# Designing a minibinder against the GTP pyrophosphokinase rsh

A tyrosine sat beside an aspartate on a helix of the GTP pyrophosphokinase rsh from Rickettsieae, in a site otherwise lined with leucines and assorted polar and basic residues. Against it lay a helical minibinder of 77 residues. All structures and changes in binding described here were predicted, and none was measured.

The target, possibly one domain of the protein: MLINKISRNRIDLNKIKKAIYFTKKYHGGQRRETGEFYYSHPLEVAYMISDYLFRTDIIVTSILHDCIEDTLLTKEMIIQEFGHKIANQVEDLTRVKNDKKISSAEIVKILYQQKKKELLLIKLFDRLHNIQTVGAKIPEKG

The starting binder: DKVERKAKKQLYEILDAAKIFLKDKSKKNKKKLKKLIKDYEKYRKEFIKKAEDNPEMDELFFLIEILVYFAKEQLAQ

Folding the sequences together gives this model.
Amino acid sequence: MLINKISRNRIDLNKIKKAIYFTKKYHGGQRRETGEFYYSHPLEVAYMISDYLFRTDIIVTSILHDCIEDTLLTKEMIIQEFGHKIANQVEDLTRVKNDKKISSAEIVKILYQQKKKELLLIKLFDRLHNIQTVGAKIPEKG
Amino acid sequence: DKVERKAKKQLYEILDAAKIFLKDKSKKNKKKLKKLIKDYEKYRKEFIKKAEDNPEMDELFFLIEILVYFAKEQLAQ
């Protein structure tokens, strides 16, 4: 599904395939409470965002967005394999997830003005996927 | 509740209209997306106020704001 969309654009397919390999490897056999592999979430988020913004760096960042927080994959390893741009984007997404002191409207304005609007889209679909799967009995920490 | 349901409805309406517009930038699809954004803006102040004391509403407001900023940028192109 995601692979079919990739072939229709000037996209670095090898880098995306590498990201898919890394998210599967480092999440491993972890499963969500609903039974599917944990790595299915970032892949579905990447698929959703590709209908709105189809760029290699954004797709890769979406696929890797939980890896620093949830796995042994480090920022340094991401720099080595994907470069500084993608590694910084994944790190920025981790910080946005953890900031509870700034109002939602203020966060959107700041990130949009700082040219981080693409990361906001990843955030949008990450949260949207969680909302959509809550009706399917997803874990309490939605 | 009623405000949350309205916000969620508008979120999905704008999400779908934005996807359709990005696949086909016709005048019809552009007009529909613009109309849905305009309709949202009528309720924006109410959503902000509700979000101050309601985490679920704050989440929905955050998502709609992201989507609307993105959609407006695409419409300006």

That tyrosine was the target's Tyr52, and the binder's first helix rested against it. The binder's third helix supplied most other contacts, largely between target residues Ser104 and Arg127. Each variant mutated the best binder so far, called the reference, and was compared with it.

1. Leucine 22, which touched the target's Tyr52 from the first helix, was changed to lysine. Predicted binding was far weaker, and the binder could not be placed reliably. A charge was probably a poor substitute for a nonpolar contact with the ring.

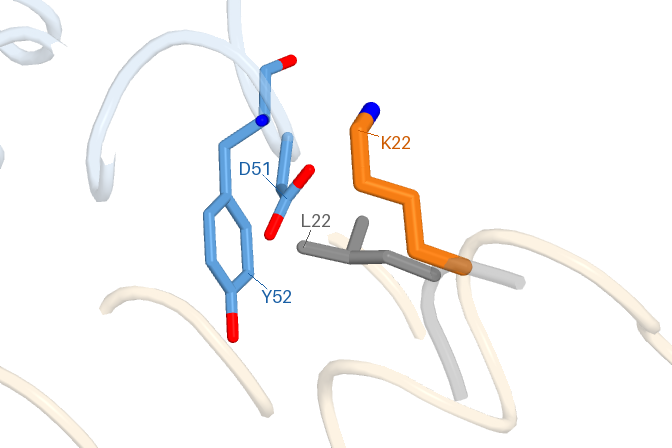
Leucine 22 (gray) to lysine (orange), with target residues Asp51 and Tyr52 in blue. In every panel, a dashed line is a polar contact in that particular model; the discussion ignores those that don't recur across predictions.

2. Glutamate 59 to lysine and glutamate 73 to phenylalanine replaced third-helix residues that formed salt bridges with the target's Arg127 and Lys117, respectively. The variant ranked worse. Lys59 found no steady partner, while Phe73 touched Lys117 without the bridge or the hydrogen bond to target Tyr112. Lost charge pairing at either position could have been responsible.

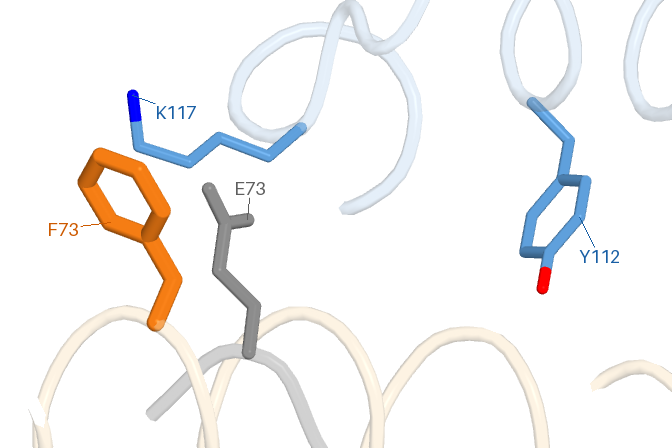
Glutamate 73 to phenylalanine, with target Tyr112 and Lys117.

3. Glutamate 59 to aspartate shortened the partner of target Arg127, and glutamate 65 to valine altered a neighbor of target Val108. Together they came out behind in the prediction. Asp59 kept the salt bridge, but Val65 had no steady contact and the binder shifted, losing interactions with the target's Ser104 and Ala105.

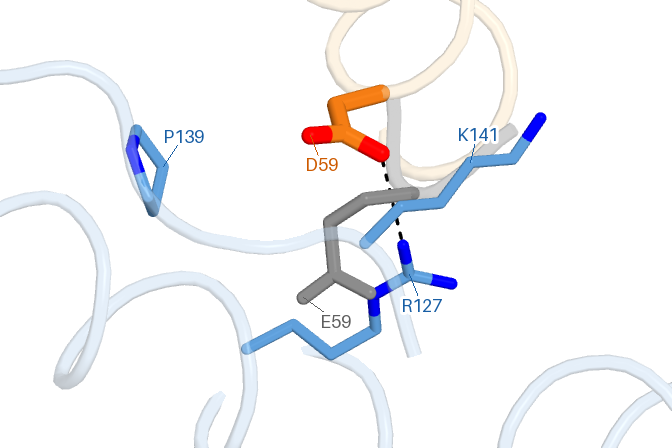
Glutamate 59 to aspartate, with target Arg127, Pro139 and Lys141.

4. Isoleucine 66, lying against target Leu120 and Leu124 midway along the third helix, became threonine. By the model, this variant was more likely to bind, and it became the reference. Thr66 kept both leucine contacts, binder Phe62 reached Leu120, and binder Asp58 gained backbone hydrogen bonds with target Ser104. The smaller side chain may have let the helix settle closer.

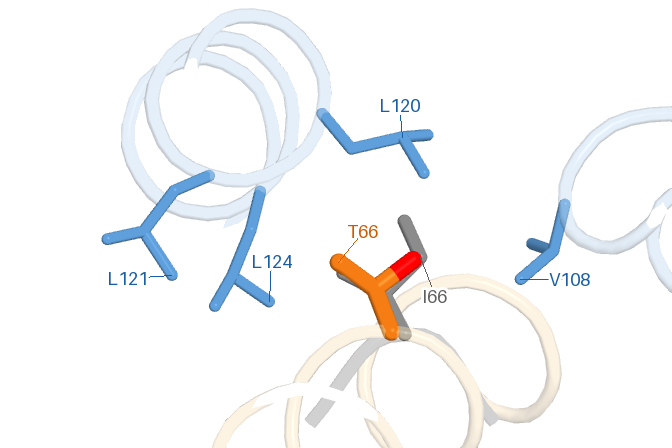
Isoleucine 66 to threonine, with target Leu120, Leu121 and Leu124.

5. Glutamate 65 to tryptophan and threonine 66 to phenylalanine put rings where the binder had touched the target's Val108, Leu120 and Leu124. The pair ranked far worse, and no dependable complex emerged. Crowding seemed likely, though neither ring could be blamed individually.

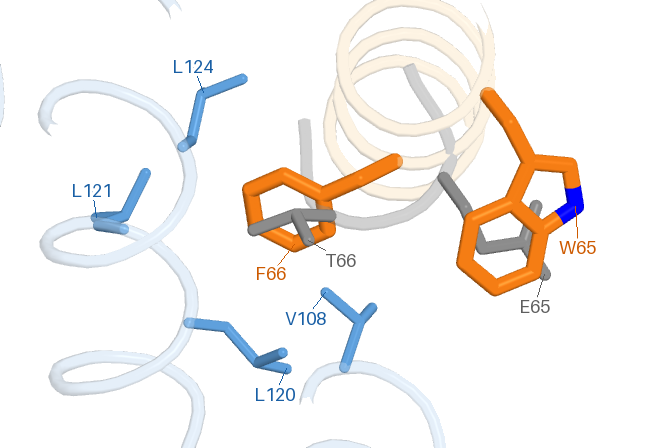
Glutamate 65 to tryptophan and threonine 66 to phenylalanine, with target Val108, Leu120 and Leu124.

6. Glutamate 65 to valine, beside target Val108, was next tried alone. Predicted binding weakened. Val65 still touched Val108, so the contacts did not explain the result, although valine's low preference for helices might have.

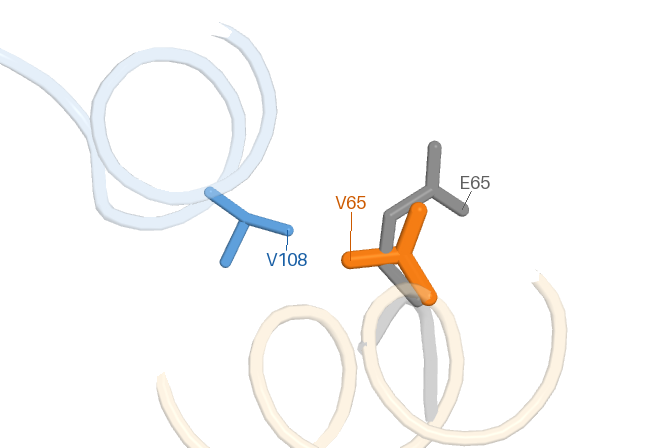
Glutamate 65 to valine, with target Val108.

7. Glutamate 73 to arginine reversed the charge of the residue paired with target Lys117. The model judged this variant far less likely to bind. Arg73 lay near that lysine, the binder moved, and its Asp58 lost the hydrogen bonds to target Ser104. Repulsion between the positive charges was the probable cause.

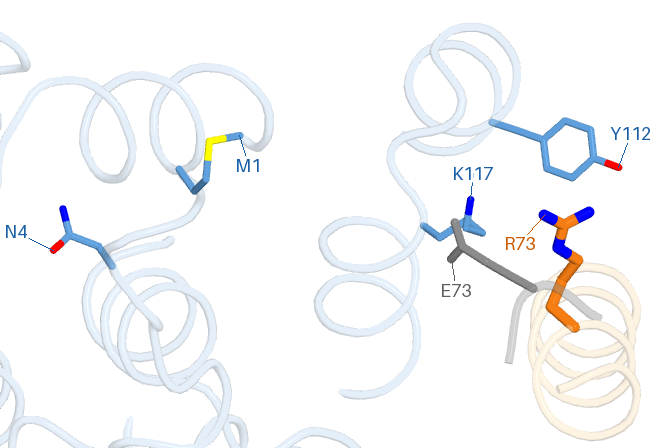
Glutamate 73 to arginine, with target Tyr112 and Lys117.

8. Phenylalanine 70, nestled against the target's Tyr52 and Leu121, was mutated to lysine. The variant fell far behind in the prediction, with no trustworthy placement on the target. This largely nonpolar patch presumably suited a ring better than a charged chain.

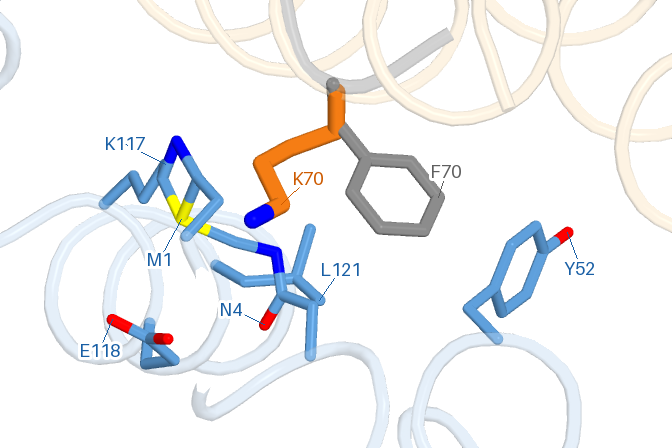
Phenylalanine 70 to lysine, laid onto the reference's pose, with target Tyr52, Lys117 and Leu121.

9. Glutamate 59 to arginine changed the partner of target Arg127, while phenylalanine 61 to tyrosine added a hydroxyl near target Ser104 and Ala105. Predicted binding was much weaker, and the binder's position was uncertain. Facing arginines may have repelled each other, or the tyrosine may have lacked room.

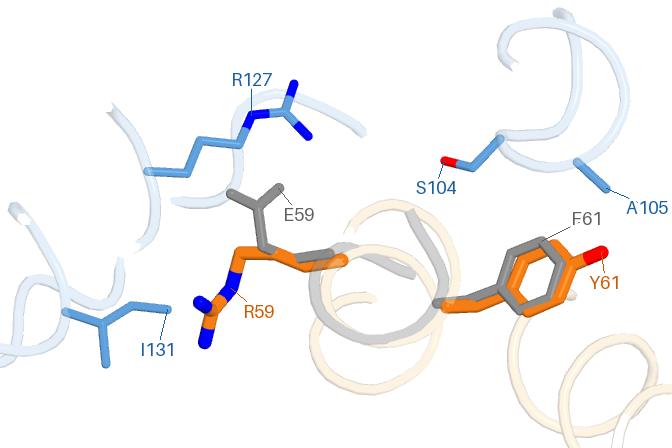
Glutamate 59 to arginine and phenylalanine 61 to tyrosine, with target Ser104, Ala105 and Arg127.

10. Glutamate 59 to tyrosine, opposite target Arg127, came with phenylalanine 70 to isoleucine, opposite target Tyr52 and Leu121. This combination ranked far worse. Tyr59 hydrogen-bonded to the backbone of Arg127 and reached target Ile131, Ile138 and Pro139, but Ile70 touched only Leu121. The new contacts apparently did not offset losing the salt bridge, the Tyr52 contact, or both.

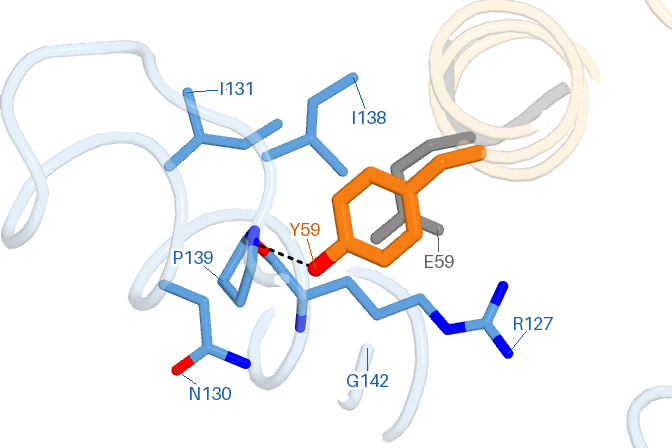
Glutamate 59 to tyrosine, with target Arg127, Ile131, Ile138 and Pro139.

11. Leucine 15 to glutamine altered a contact with target Tyr52, Phe125 and Leu128, and phenylalanine 62 to glycine removed a ring spanning target Ser104, Val108, Leu120, Lys123 and Arg127. Binding was far less likely, by the model. Gln15 retained only Phe125, Gly62 scarcely grazed the target, and the binder shifted. The loss of buried nonpolar surface was a plausible reason.

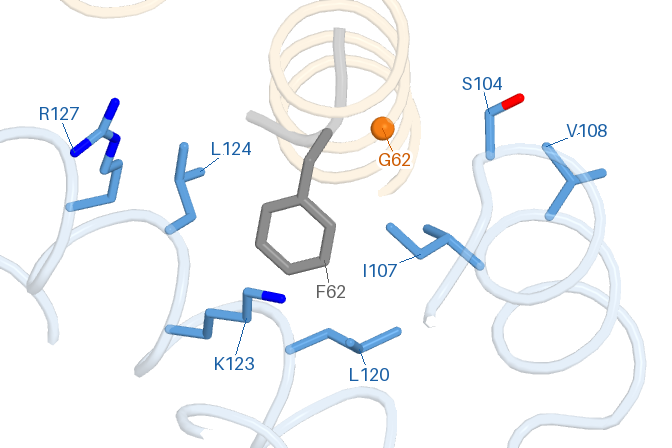
Phenylalanine 62 to glycine, with target Ser104, Val108, Leu120, Lys123 and Arg127.

12. Lysine 19 to arginine and glutamate 59 to asparagine changed the salt-bridge partners of target Asp51 and Arg127. Predicted binding was essentially unchanged, and the reference stayed. Arg19 still touched Asp51 and Tyr52, and Asn59 hydrogen-bonded to Arg127. Neither bridge survived, suggesting that neither was essential.

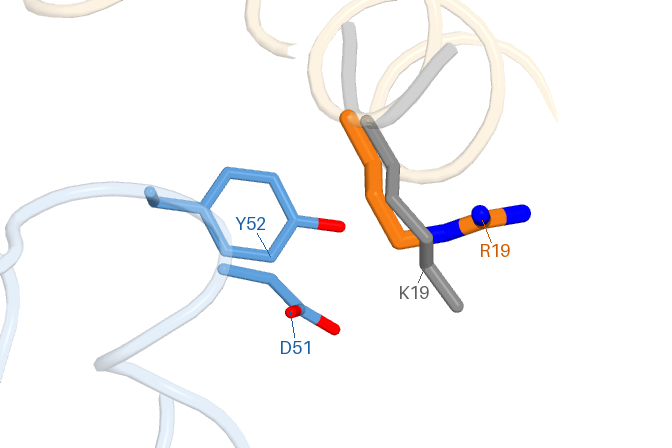
Lysine 19 to arginine, with target Asp51 and Tyr52.

13. Phenylalanine 61 to leucine shrank the side chain facing target Ser104 and Ala105. It came out ahead in the prediction and was carried forward. Leu61 kept the Ala105 contact, the binder's Ile48 and Glu65 joined it there, and its Tyr69 reached target Lys109. Removing the ring probably let these neighbors approach.

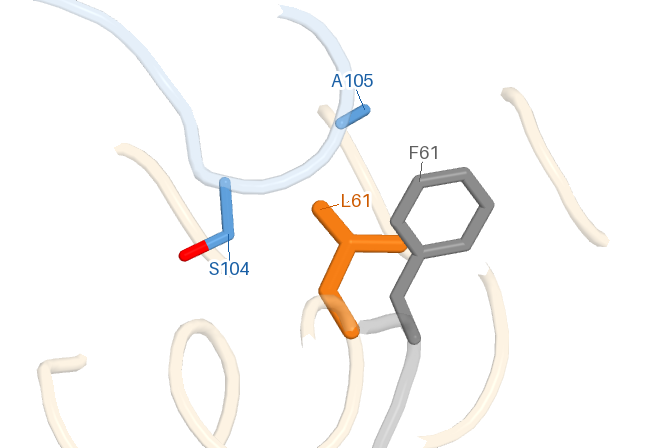
Phenylalanine 61 to leucine, with target Ser104 and Ala105.

14. Leucine 67 to isoleucine changed a residue that only brushed target Leu124, and phenylalanine 70 to tyrosine extended the ring against target Tyr52 and Leu121. The variant ranked better, and both mutations entered the reference. Ile67 now touched Tyr52, while Tyr70 kept the ring contacts, added target Lys117 and hydrogen-bonded to the backbone of Tyr52. Binder Lys19 lost its salt bridge. Fuller engagement of Tyr52 likely helped, through either mutation or both.

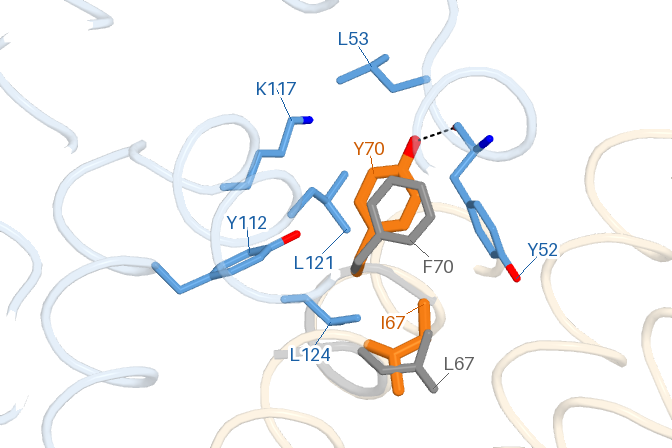
Leucine 67 to isoleucine and phenylalanine 70 to tyrosine, with target Tyr52, Lys117, Leu121 and Leu124.

15. Tyrosine 69, spread across the target's Val108, Lys109 and Tyr112, became arginine. The result was weaker predicted binding. Arg69 touched only Tyr112, and binder Ile48 and Asp58 lost contacts, although Glu59 regained its bridge to target Arg127. A broad, neutral ring seemed better suited to this surface.

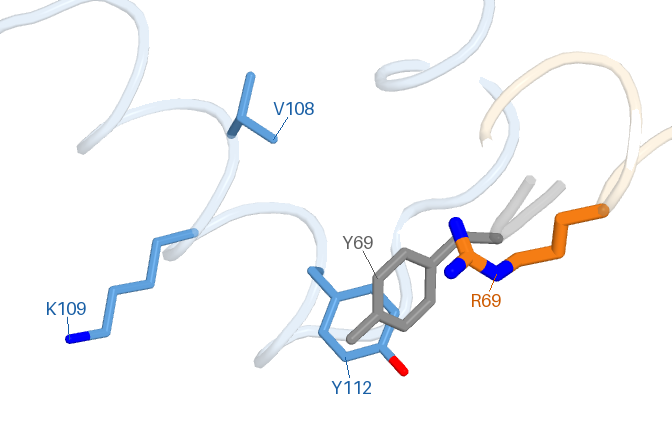
Tyrosine 69 to arginine, with target Val108, Lys109 and Tyr112.

16. Leucine 22 to valine shortened a residue touching target Tyr52, while leucine 63 to lysine changed one against target Leu124 and Arg127. The prediction put this variant far behind. Val22 and binder Leu15 no longer rested on Tyr52, and Lys63 lay among target Leu124, Arg127 and Leu128. Either the looser grip on Tyr52 or a positive charge amid leucines and an arginine could have done the damage.

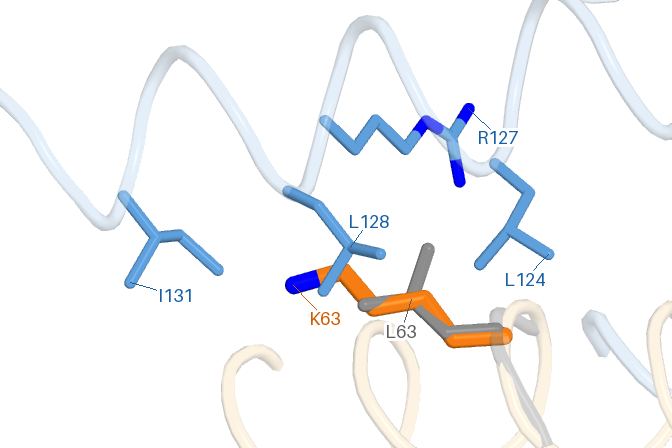
Leucine 63 to lysine, with target Leu124, Arg127 and Leu128.

17. Leucine 63 to asparagine, opposite target Leu124 and Arg127, was combined with glutamate 73 to aspartate, opposite target Tyr112 and Lys117. The pair ranked much worse. Asn63 left Leu124, Asp73 made neither the hydrogen bond nor the salt bridge, and the binder shifted, losing first-helix contacts. Polarity at 63 and shorter reach at 73 may each have contributed.

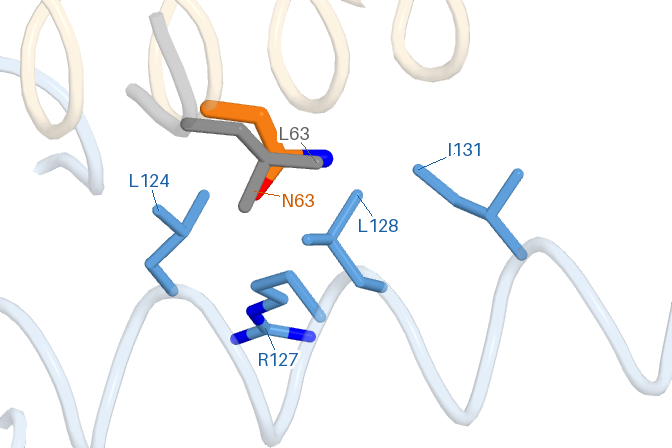
Leucine 63 to asparagine, with target Leu124, Arg127 and Ile131.

The best design was variant 14, which combined isoleucine 66 to threonine, phenylalanine 61 to leucine, leucine 67 to isoleucine and phenylalanine 70 to tyrosine. It ranked far better than the start, and its interface was predicted with confidence.

The final binder: DKVERKAKKQLYEILDAAKIFLKDKSKKNKKKLKKLIKDYEKYRKEFIKKAEDNPEMDELLFLIETIVYYAKEQLAQ

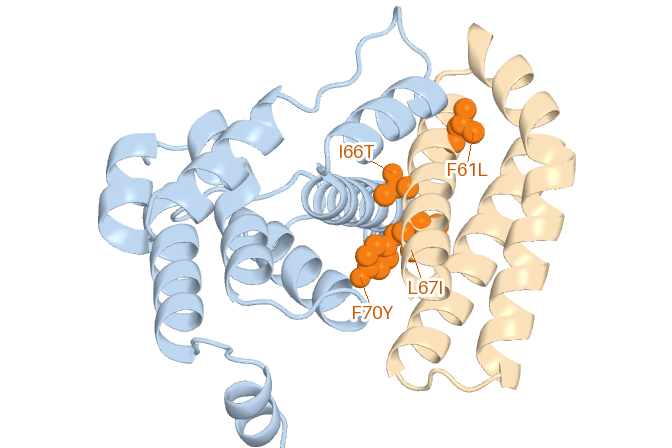
The final complex, with the target pale blue, the binder pale orange and the mutated side chains as orange spheres.

The predictions favored a binder that surrounded the target's Tyr52 from two helices, with nonpolar side chains at 15, 22 and 67 and a ring at 70, best represented by a tyrosine that also reached the target's backbone. Along the binder's third helix, they favored keeping Phe62, Leu63 and Tyr69 for broad contact, with smaller residues at 61 and 66. The preferred polar residues were Asp58 beside target Ser104, Glu65 beside Val108, and Glu73 reaching Tyr112 and Lys117, whereas the salt bridges from binder positions 19 and 59 appeared dispensable.

The predictions disfavored positive charge at binder positions 22, 69, 70 and 73, and valine at 65. With the caution due to paired mutations, they also argued against large rings at 65 and 66, positive charge at 59, polar residues at 15 and 63, and removing the ring at 62.